# Reshaping a minibinder against CheW

The target was CheW from Bacillota, a coupling protein that links bacterial chemoreceptors to the kinase CheA.

Target sequence: MRGRYLTFIVDKQTFGIPIADVVQIVGVQEITEIPELPNYAKGVINLRGSIIPLIDMRIRFHKEEIPYNDRTCIIVTDIGSRSIGLIVEAVDEVTTISDEEISPPPVVSEDYTNKFLTGIGLVNEKIILLIDTRKILLSSDIEKFNEI

Starting binder, a helical protein of 76 residues: NDAEDRAVAERLERVLRRARRALRRFPGARRQIRVFIAYGEEKFELGRRAGDSAAELREFVDGFEEFFDEFLRDLQ

This is the structural model for those sequences.
Amino acid sequence: MRGRYLTFIVDKQTFGIPIADVVQIVGVQEITEIPELPNYAKGVINLRGSIIPLIDMRIRFHKEEIPYNDRTCIIVTDIGSRSIGLIVEAVDEVTTISDEEISPPPVVSEDYTNKFLTGIGLVNEKIILLIDTRKILLSSDIEKFNEI
Amino acid sequence: NDAEDRAVAERLERVLRRARRALRRFPGARRQIRVFIAYGEEKFELGRRAGDSAAELREFVDGFEEFFDEFLRDLQ
């Protein structure tokens, strides 16, 4: 659990993923819509010959969509079975988070999206929501992504 | 292969030097440029420690440079 994290901003909240899971960071590109994908999937991009599904992290976290701009980033992330792109409002920092700085996520409900967190980092009084990259895609939607 | 590894590392360093100079040119993007620098350094070191070949490391540096150059162009 100790390691280096890339942190990013979604709706004024700070999230983190292990930097080892980050394949590439790119800017917003023209997105090819795929009608059969879930609402939180904006479509795909072609990155060096690979088709990368894009996940709008505001929509994934049940926030209202906002327009993309020059600060919007796509974090290409290895989720174990494939790579996906996370659309985020801004990158924040690369930082070390030790085990002592990580608490378990709060147990609110079995139906809540807290199941995608591995923990909550508290670094210099800053709260960082740590994401399990393997849980970003909803399990009920996996088959829809397998077709691309 | 030590010579190839060294050449790729020197190429990354040249890209990073350009990125550090960009901090002065684009003060409004300093935070993001610093993240890109840290990301580049960390991913290269992770790849090197994992035993990535010089070709694999070069491919990373190529993609990193291309991305960074596109990012800078979008700031203008």

The site on CheW centred on the strand from Val23 to Val26, with Ile19, Ala20, Arg4, Arg48 and the strand from Val91 to Val94 around it. The binder faced it with its second and third helices.

Every structure and outcome here came from computed predictions of the interface, not from measured affinities. Each variant was built on the best design so far, the incumbent, and compared with it.

## Phenylalanine in place of Tyr39, tyrosine in place of Phe67

The first variant put phenylalanine in place of the binder's Tyr39 and tyrosine in place of its Phe67. Predicted binding was greatly enhanced, and it became the incumbent.

On helix 2, Phe39 gave up the tyrosine's hydrogen bonds to the target backbone but still lay against CheW's Val22, Gln24 and Ile25. On helix 3, ring 67 left the target's Ile25, kept Val26 and reached Gln24, Leu47 and Arg48, partly polar surroundings that plausibly suited a hydroxyl. The binder's Phe60 also engaged Gln24. Neither substitution could be credited separately.

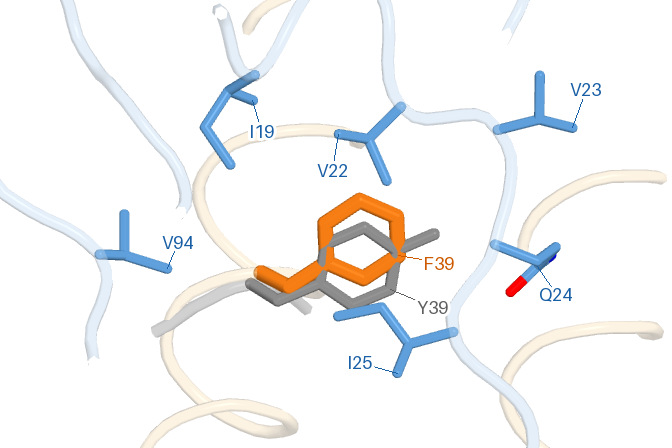
Phenylalanine (orange) in place of Tyr39 (gray), with target residues in blue, including Val22, Gln24 and Ile25. These views use one predicted model apiece and draw its polar contacts as dashes; the description keeps to bonds found in a majority of the models.

## Arginine in place of Tyr67

Given arginine in place of Tyr67, the binder was predicted to bind far worse, and the tyrosine stayed. Arginine hydrogen-bonded to CheW's Gln24 but brought a positive charge near its Arg48, a likely source of repulsion. The binder's Phe60 also lost its hold on Gln24.

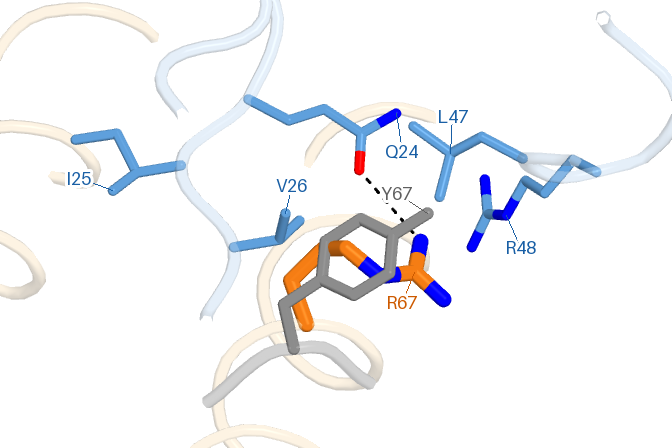
Arginine in place of Tyr67, with the target's Gln24, Val26, Leu47 and Arg48.

## Lysine in place of Gln32, aspartate in place of Gly63

Adding lysine in place of Gln32 and aspartate in place of Gly63 left expected binding about the same, and neither was kept. Lys32 traded the target's Val91 for Cys73 and a hydrogen bond to the backbone of Asp70, while Asp63 formed a salt bridge with its Arg48. The binder's Phe60 lost contact, perhaps offsetting those gains.

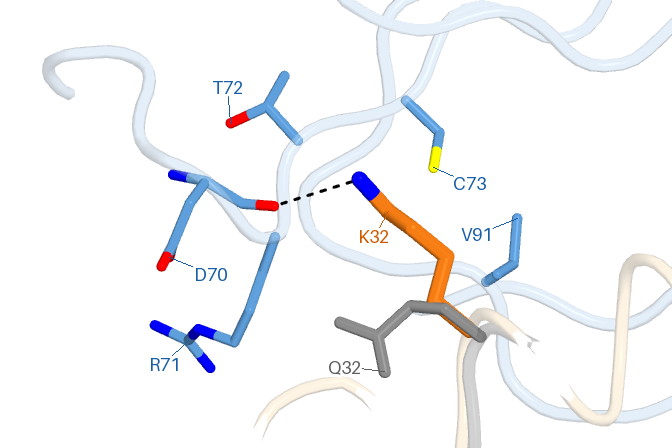
Lysine in place of Gln32, with the target's Asp70, Cys73 and Val91.

## Lysine in place of Asp74

Next came lysine in place of Asp74. Predicted binding improved, making this the incumbent. The aspartate, late in helix 3, had made no lasting contact with CheW. The longer lysine hydrogen-bonded to the backbone of the target's Val28, probably because it could both reach and donate to a carbonyl.

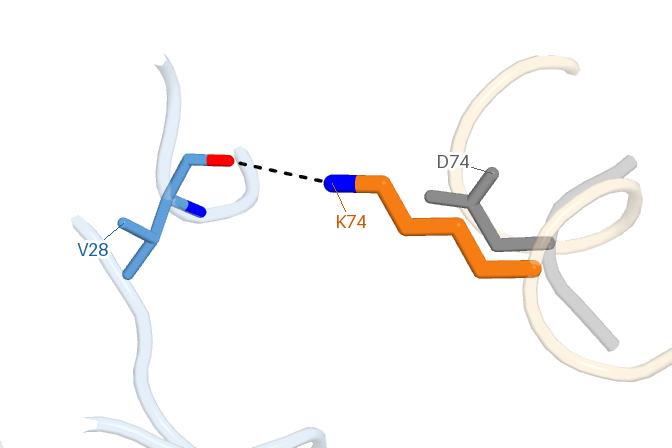
Lysine in place of Asp74, with the target's Val28.

## Methionine in place of Arg31, threonine in place of Phe39

With methionine in place of Arg31 and threonine in place of Phe39, the binder was expected to bind far worse, and the incumbent stood. The variant could not be placed reliably on CheW, so its contacts were unknown. Removing a central aromatic ring was a plausible cause, but Arg31's salt bridge to the target's Asp92 was removed too.

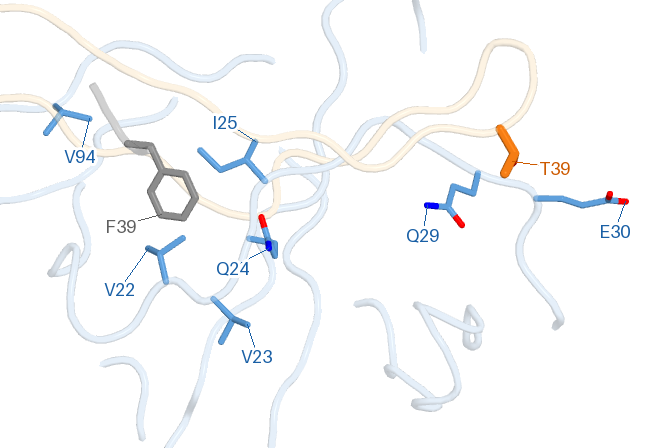
Threonine in place of Phe39, laid onto the earlier design's pose, with the target's Val22, Gln24 and Ile25.

## Tyrosine in place of Phe39, phenylalanine in place of Tyr67

Putting tyrosine in place of Phe39 and phenylalanine in place of Tyr67 made predicted binding much weaker, and both were dropped. Tyr39 regained a hydrogen bond to the backbone of CheW's Val23, but ring 67 retreated to the target's Ile25 and Val26. The binder's Glu59 lost its salt bridge to CheW's Arg48, and its Phe60 let go of Gln24. The restored hydrogen bond apparently could not compensate.

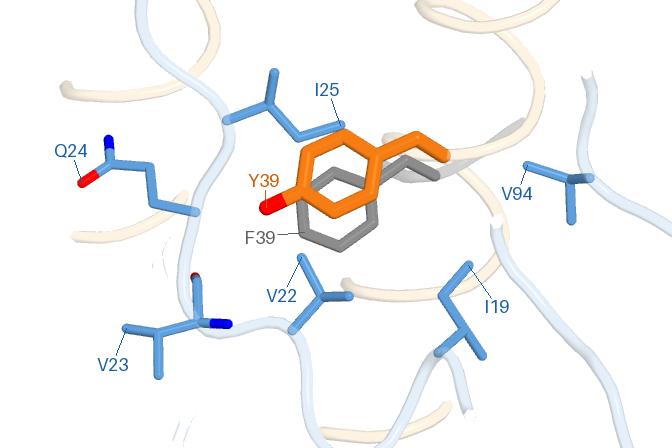
Tyrosine in place of Phe39, with the target's Ile19, Val22, Val23 and Ile25.

## Arginine in place of Glu66

This variant carried arginine in place of Glu66. Modelled binding was sharply diminished, so the glutamate stayed. A salt bridge with the target's Arg48 became a meeting of like charges. The binder's Glu59 also lost its bridge, and its Tyr67 slid from CheW's Gln24 and Leu47 toward Ile25, suggesting that repulsion had disturbed helix 3.

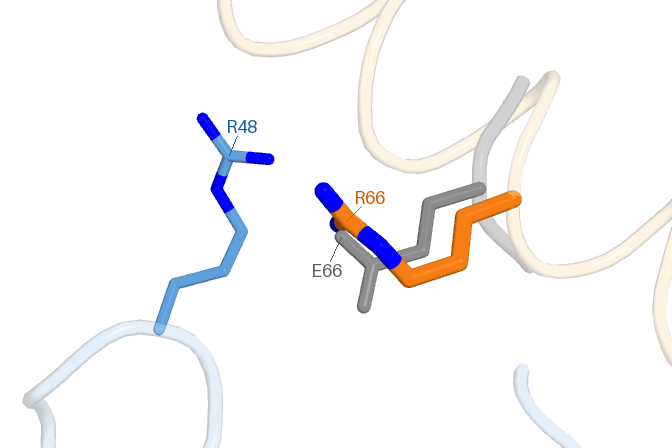
Arginine in place of Glu66, with the target's Arg48.

## Glutamine in place of Glu66, tryptophan in place of Tyr67

Given glutamine in place of Glu66 and tryptophan in place of Tyr67, the binder was predicted to bind far worse, and neither was retained. Neutral Gln66 only brushed CheW's Arg48, and the binder's Glu59 lost its salt bridge there too. Tryptophan settled on the target's Ile25 and Val26, as phenylalanine had. Either the missing charge or the different ring could have been responsible.

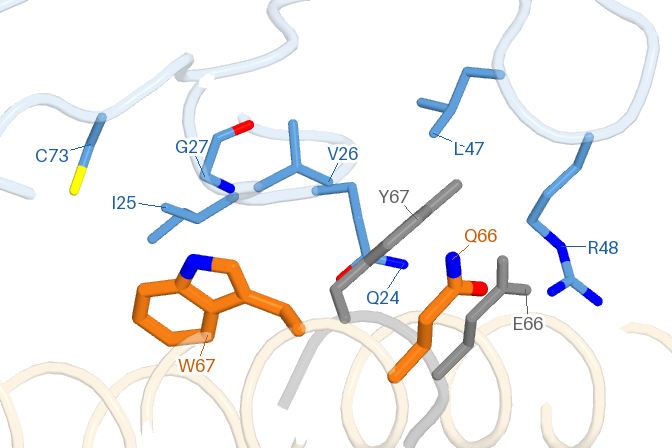
Tryptophan in place of Tyr67 and glutamine in place of Glu66, with the target's Ile25, Val26 and Arg48.

## Threonine in place of Arg31

Adding threonine in place of Arg31 made expected binding tighter, and this became the incumbent. The salt bridge to CheW's Asp92 vanished, and threonine merely grazed that residue and Val91. The binder's Glu42 added contact with the target's Arg4, but the contacts did not clearly explain the gain.

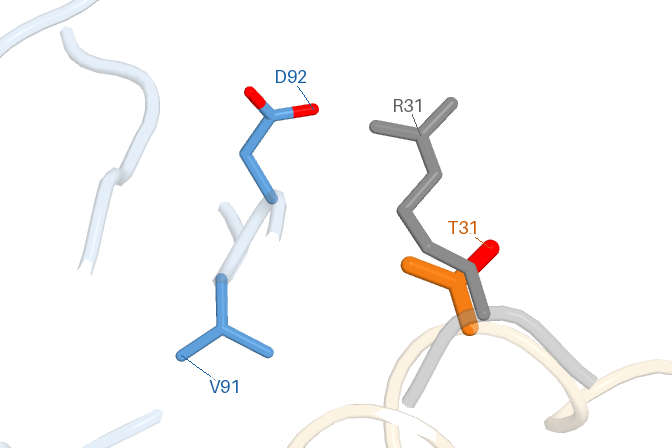
Threonine in place of Arg31, with the target's Val91 and Asp92.

## Alanine in place of Glu4 and Gly40, aspartate in place of Glu42

Here alanine went in place of both Glu4 and Gly40, and aspartate in place of Glu42. Predicted binding was enhanced, and all were carried forward.

The shorter Asp42 kept the salt bridge to CheW's Arg4 and met its Met1, while the binder's Phe36 gained the target's Cys73. Neither alanine made lasting contact, though alanine favors a helix more than glycine does and may have steadied helix 2. The credit could not be divided.

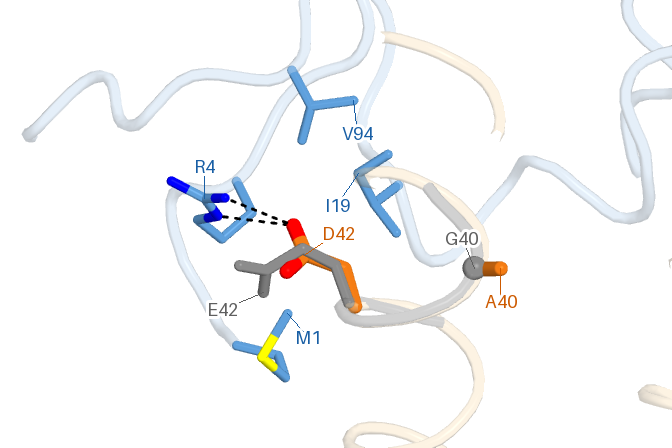
Aspartate in place of Glu42 and alanine in place of Gly40, with the target's Met1 and Arg4.

## Tyrosine in place of Phe39, isoleucine in place of Glu45

With tyrosine in place of Phe39 and isoleucine in place of Glu45, the binder was expected to bind worse, and the incumbent remained. Ile45 rested on CheW's Met1, as the glutamate had. Tyr39 again hydrogen-bonded to the backbone of the target's Val23, but the binder's Phe36, Glu59 and Phe60 lost contacts. The hydroxyl may have shifted the fit, though its effect was not isolated.

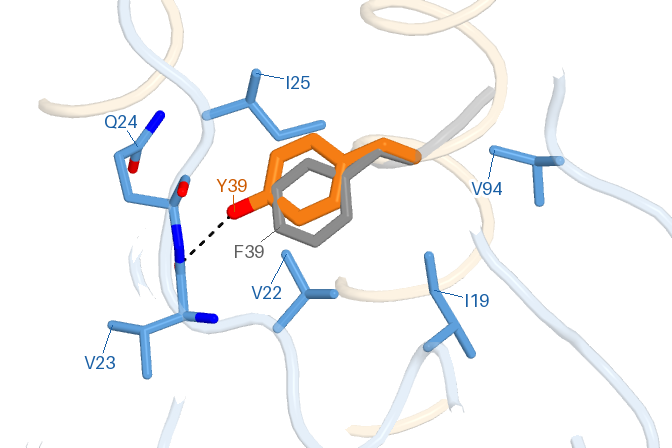
Tyrosine in place of Phe39, with the target's Ile19, Val23, Gln24 and Ile25.

## Phenylalanine in place of Tyr67

Putting phenylalanine in place of Tyr67, this time alone, made predicted binding weaker, so the tyrosine stayed. Without its hydroxyl, the ring left CheW's Gln24, Leu47 and Arg48 and lay on Ile25 and Val26. This suggested that the hydroxyl helped seat the ring toward the more polar side of the patch.

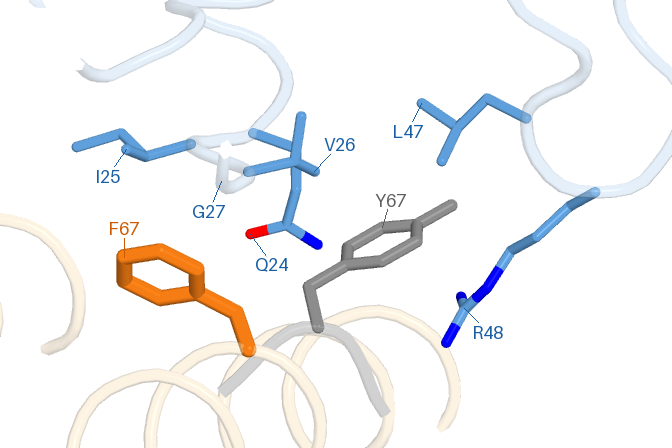
Phenylalanine in place of Tyr67, with the target's Gln24, Ile25, Val26, Leu47 and Arg48.

## Arginine in place of Lys43

Arginine in place of Lys43 came next. Modelled binding was essentially unaffected, and the lysine was retained. Lysine had hydrogen-bonded to the backbone of the target's Ala20 and Val22, whereas arginine reached only Val22. Either positively charged donor seemed adequate.

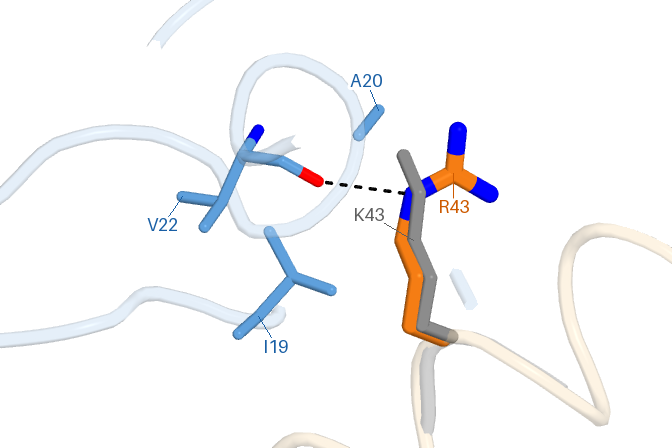
Arginine in place of Lys43, with the target's Ala20 and Val22.

## Valine in place of Phe36

Given valine in place of Phe36, the binder was predicted to bind far worse, and the ring was kept. Phenylalanine on helix 2 had spanned CheW's Ile25 and Cys73, while valine scarcely reached Ile25. The binder's Tyr67 shifted and its Glu59 lost its salt bridge, so the ring's bulk probably supported the wider interface.

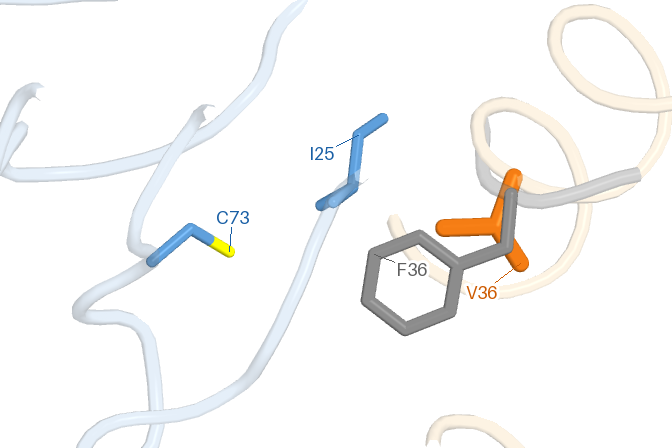
Valine in place of Phe36, with the target's Ile25 and Cys73.

## Valine in place of Phe64

Adding valine in place of Phe64 made expected binding weaker, and it was discarded. Both side chains only skimmed the target's Gln24. Yet the binder's Phe36 lost CheW's Ile25 and Cys73, and its Tyr67 lost Gln24, hinting that Phe64 braced those rings from within the binder.

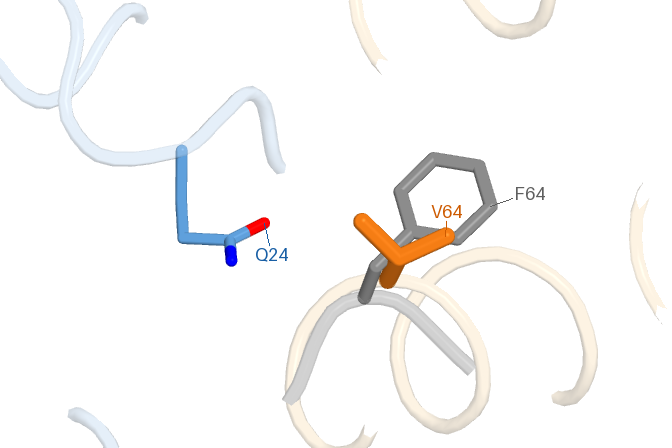
Valine in place of Phe64, with the target's Gln24.

## Lysine in place of Leu46

This variant had lysine in place of Leu46. Predicted binding was diminished, so the leucine stayed. Leucine on helix 2 had covered CheW's Met1 and Ala20, a nonpolar patch that probably suited a charge poorly. Lysine hardly met Ala20, and the binder's Lys43 lost its hydrogen bond to that residue.

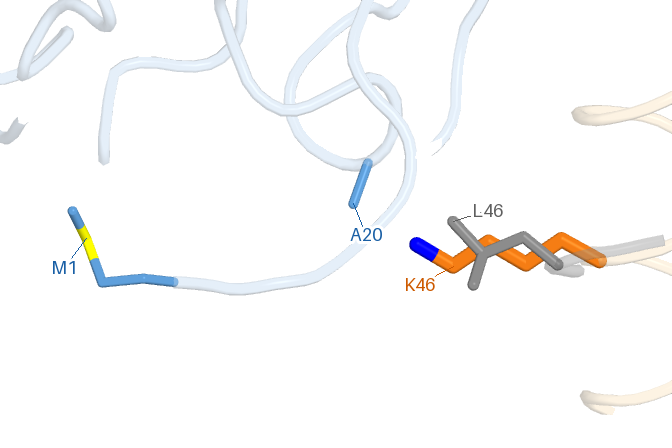
Lysine in place of Leu46, with the target's Met1 and Ala20.

## Tyrosine in place of Thr31, glutamine in place of Phe60 and Lys74

With tyrosine in place of Thr31 and glutamine in place of both Phe60 and Lys74, the binder was expected to bind far worse, and none was adopted. Tyr31 found no lasting partner, Gln60 lost the ring's contact with CheW's Gln24, and Gln74 lost the hydrogen bond to its Val28. The helix 3 losses were plausible causes, but the blame could not be apportioned.

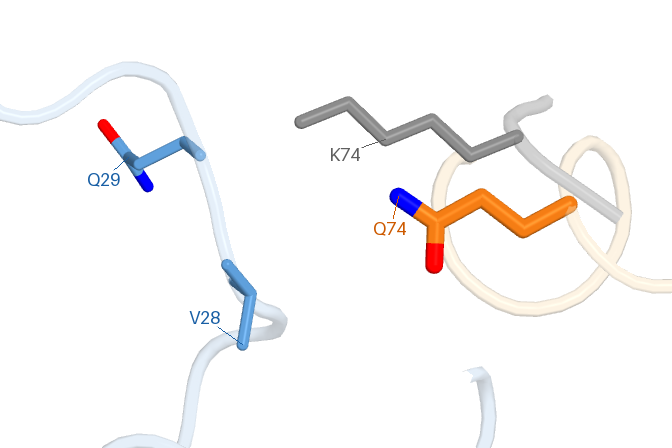
Glutamine in place of Lys74, with the target's Val28 and Gln29.

## Asparagine in place of Gly63

Putting asparagine in place of Gly63 left predicted binding about the same, and the glycine stayed. Asparagine hydrogen-bonded to the target's Arg48, but the binder's Glu59 lost its salt bridge there and its Phe60 left CheW's Gln24. As with aspartate here, a new contact seemed to come at the expense of old ones.

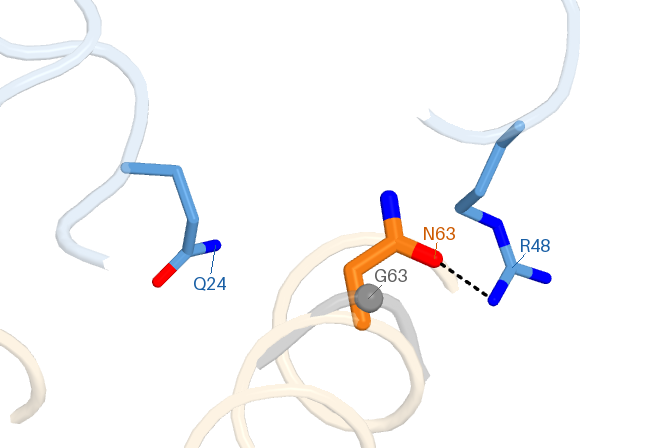
Asparagine in place of Gly63, with the target's Gln24 and Arg48.

## What CheW wanted from a binder

The best design carried Ala4, Thr31, Phe39, Ala40, Asp42, Tyr67 and Lys74. It was predicted to bind far better than the starting design, with a confidently modelled interface.

Final sequence: NDAADRAVAERLERVLRRARRALRRFPGARTQIRVFIAFAEDKFELGRRAGDSAAELREFVDGFEEYFDEFLRKLQ

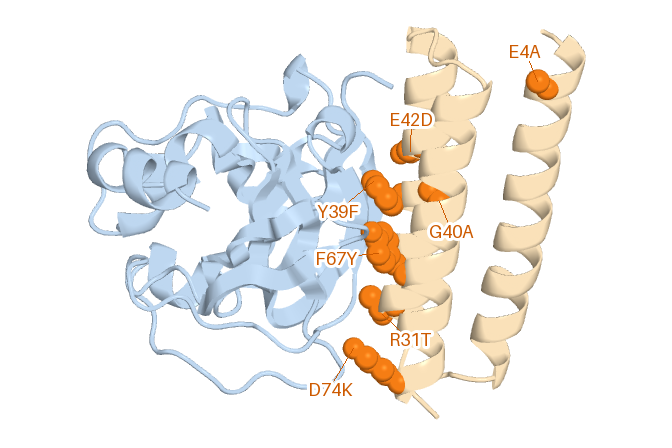
The final complex, with the target in pale blue, the binder in pale orange and side chains that differ from the start as orange spheres.

The predictions favored aromatic rings around the target's strand from Val23 to Val26. On the binder, that meant phenylalanine at 36 and tyrosine at 67, with Phe64 as a likely support. Phenylalanine was also favored at 39 and 60, though neither position was changed alone.

Around this core, the favored binder placed Glu59 and Glu66 by CheW's Arg48, Asp42 by its Arg4, and Leu46 over its Met1 and Ala20. Lysine or arginine at binder position 43 and lysine at 74 supplied hydrogen bonds to the target backbone, and threonine was preferred to arginine at 31.

The predictions argued against positive charge near the target's Arg48, and against shrinking the binder's rings at 36 and 64, removing its hydroxyl at 67 or putting lysine at 46. Extra polar contacts brought no predicted gain when established contacts were lost along with them.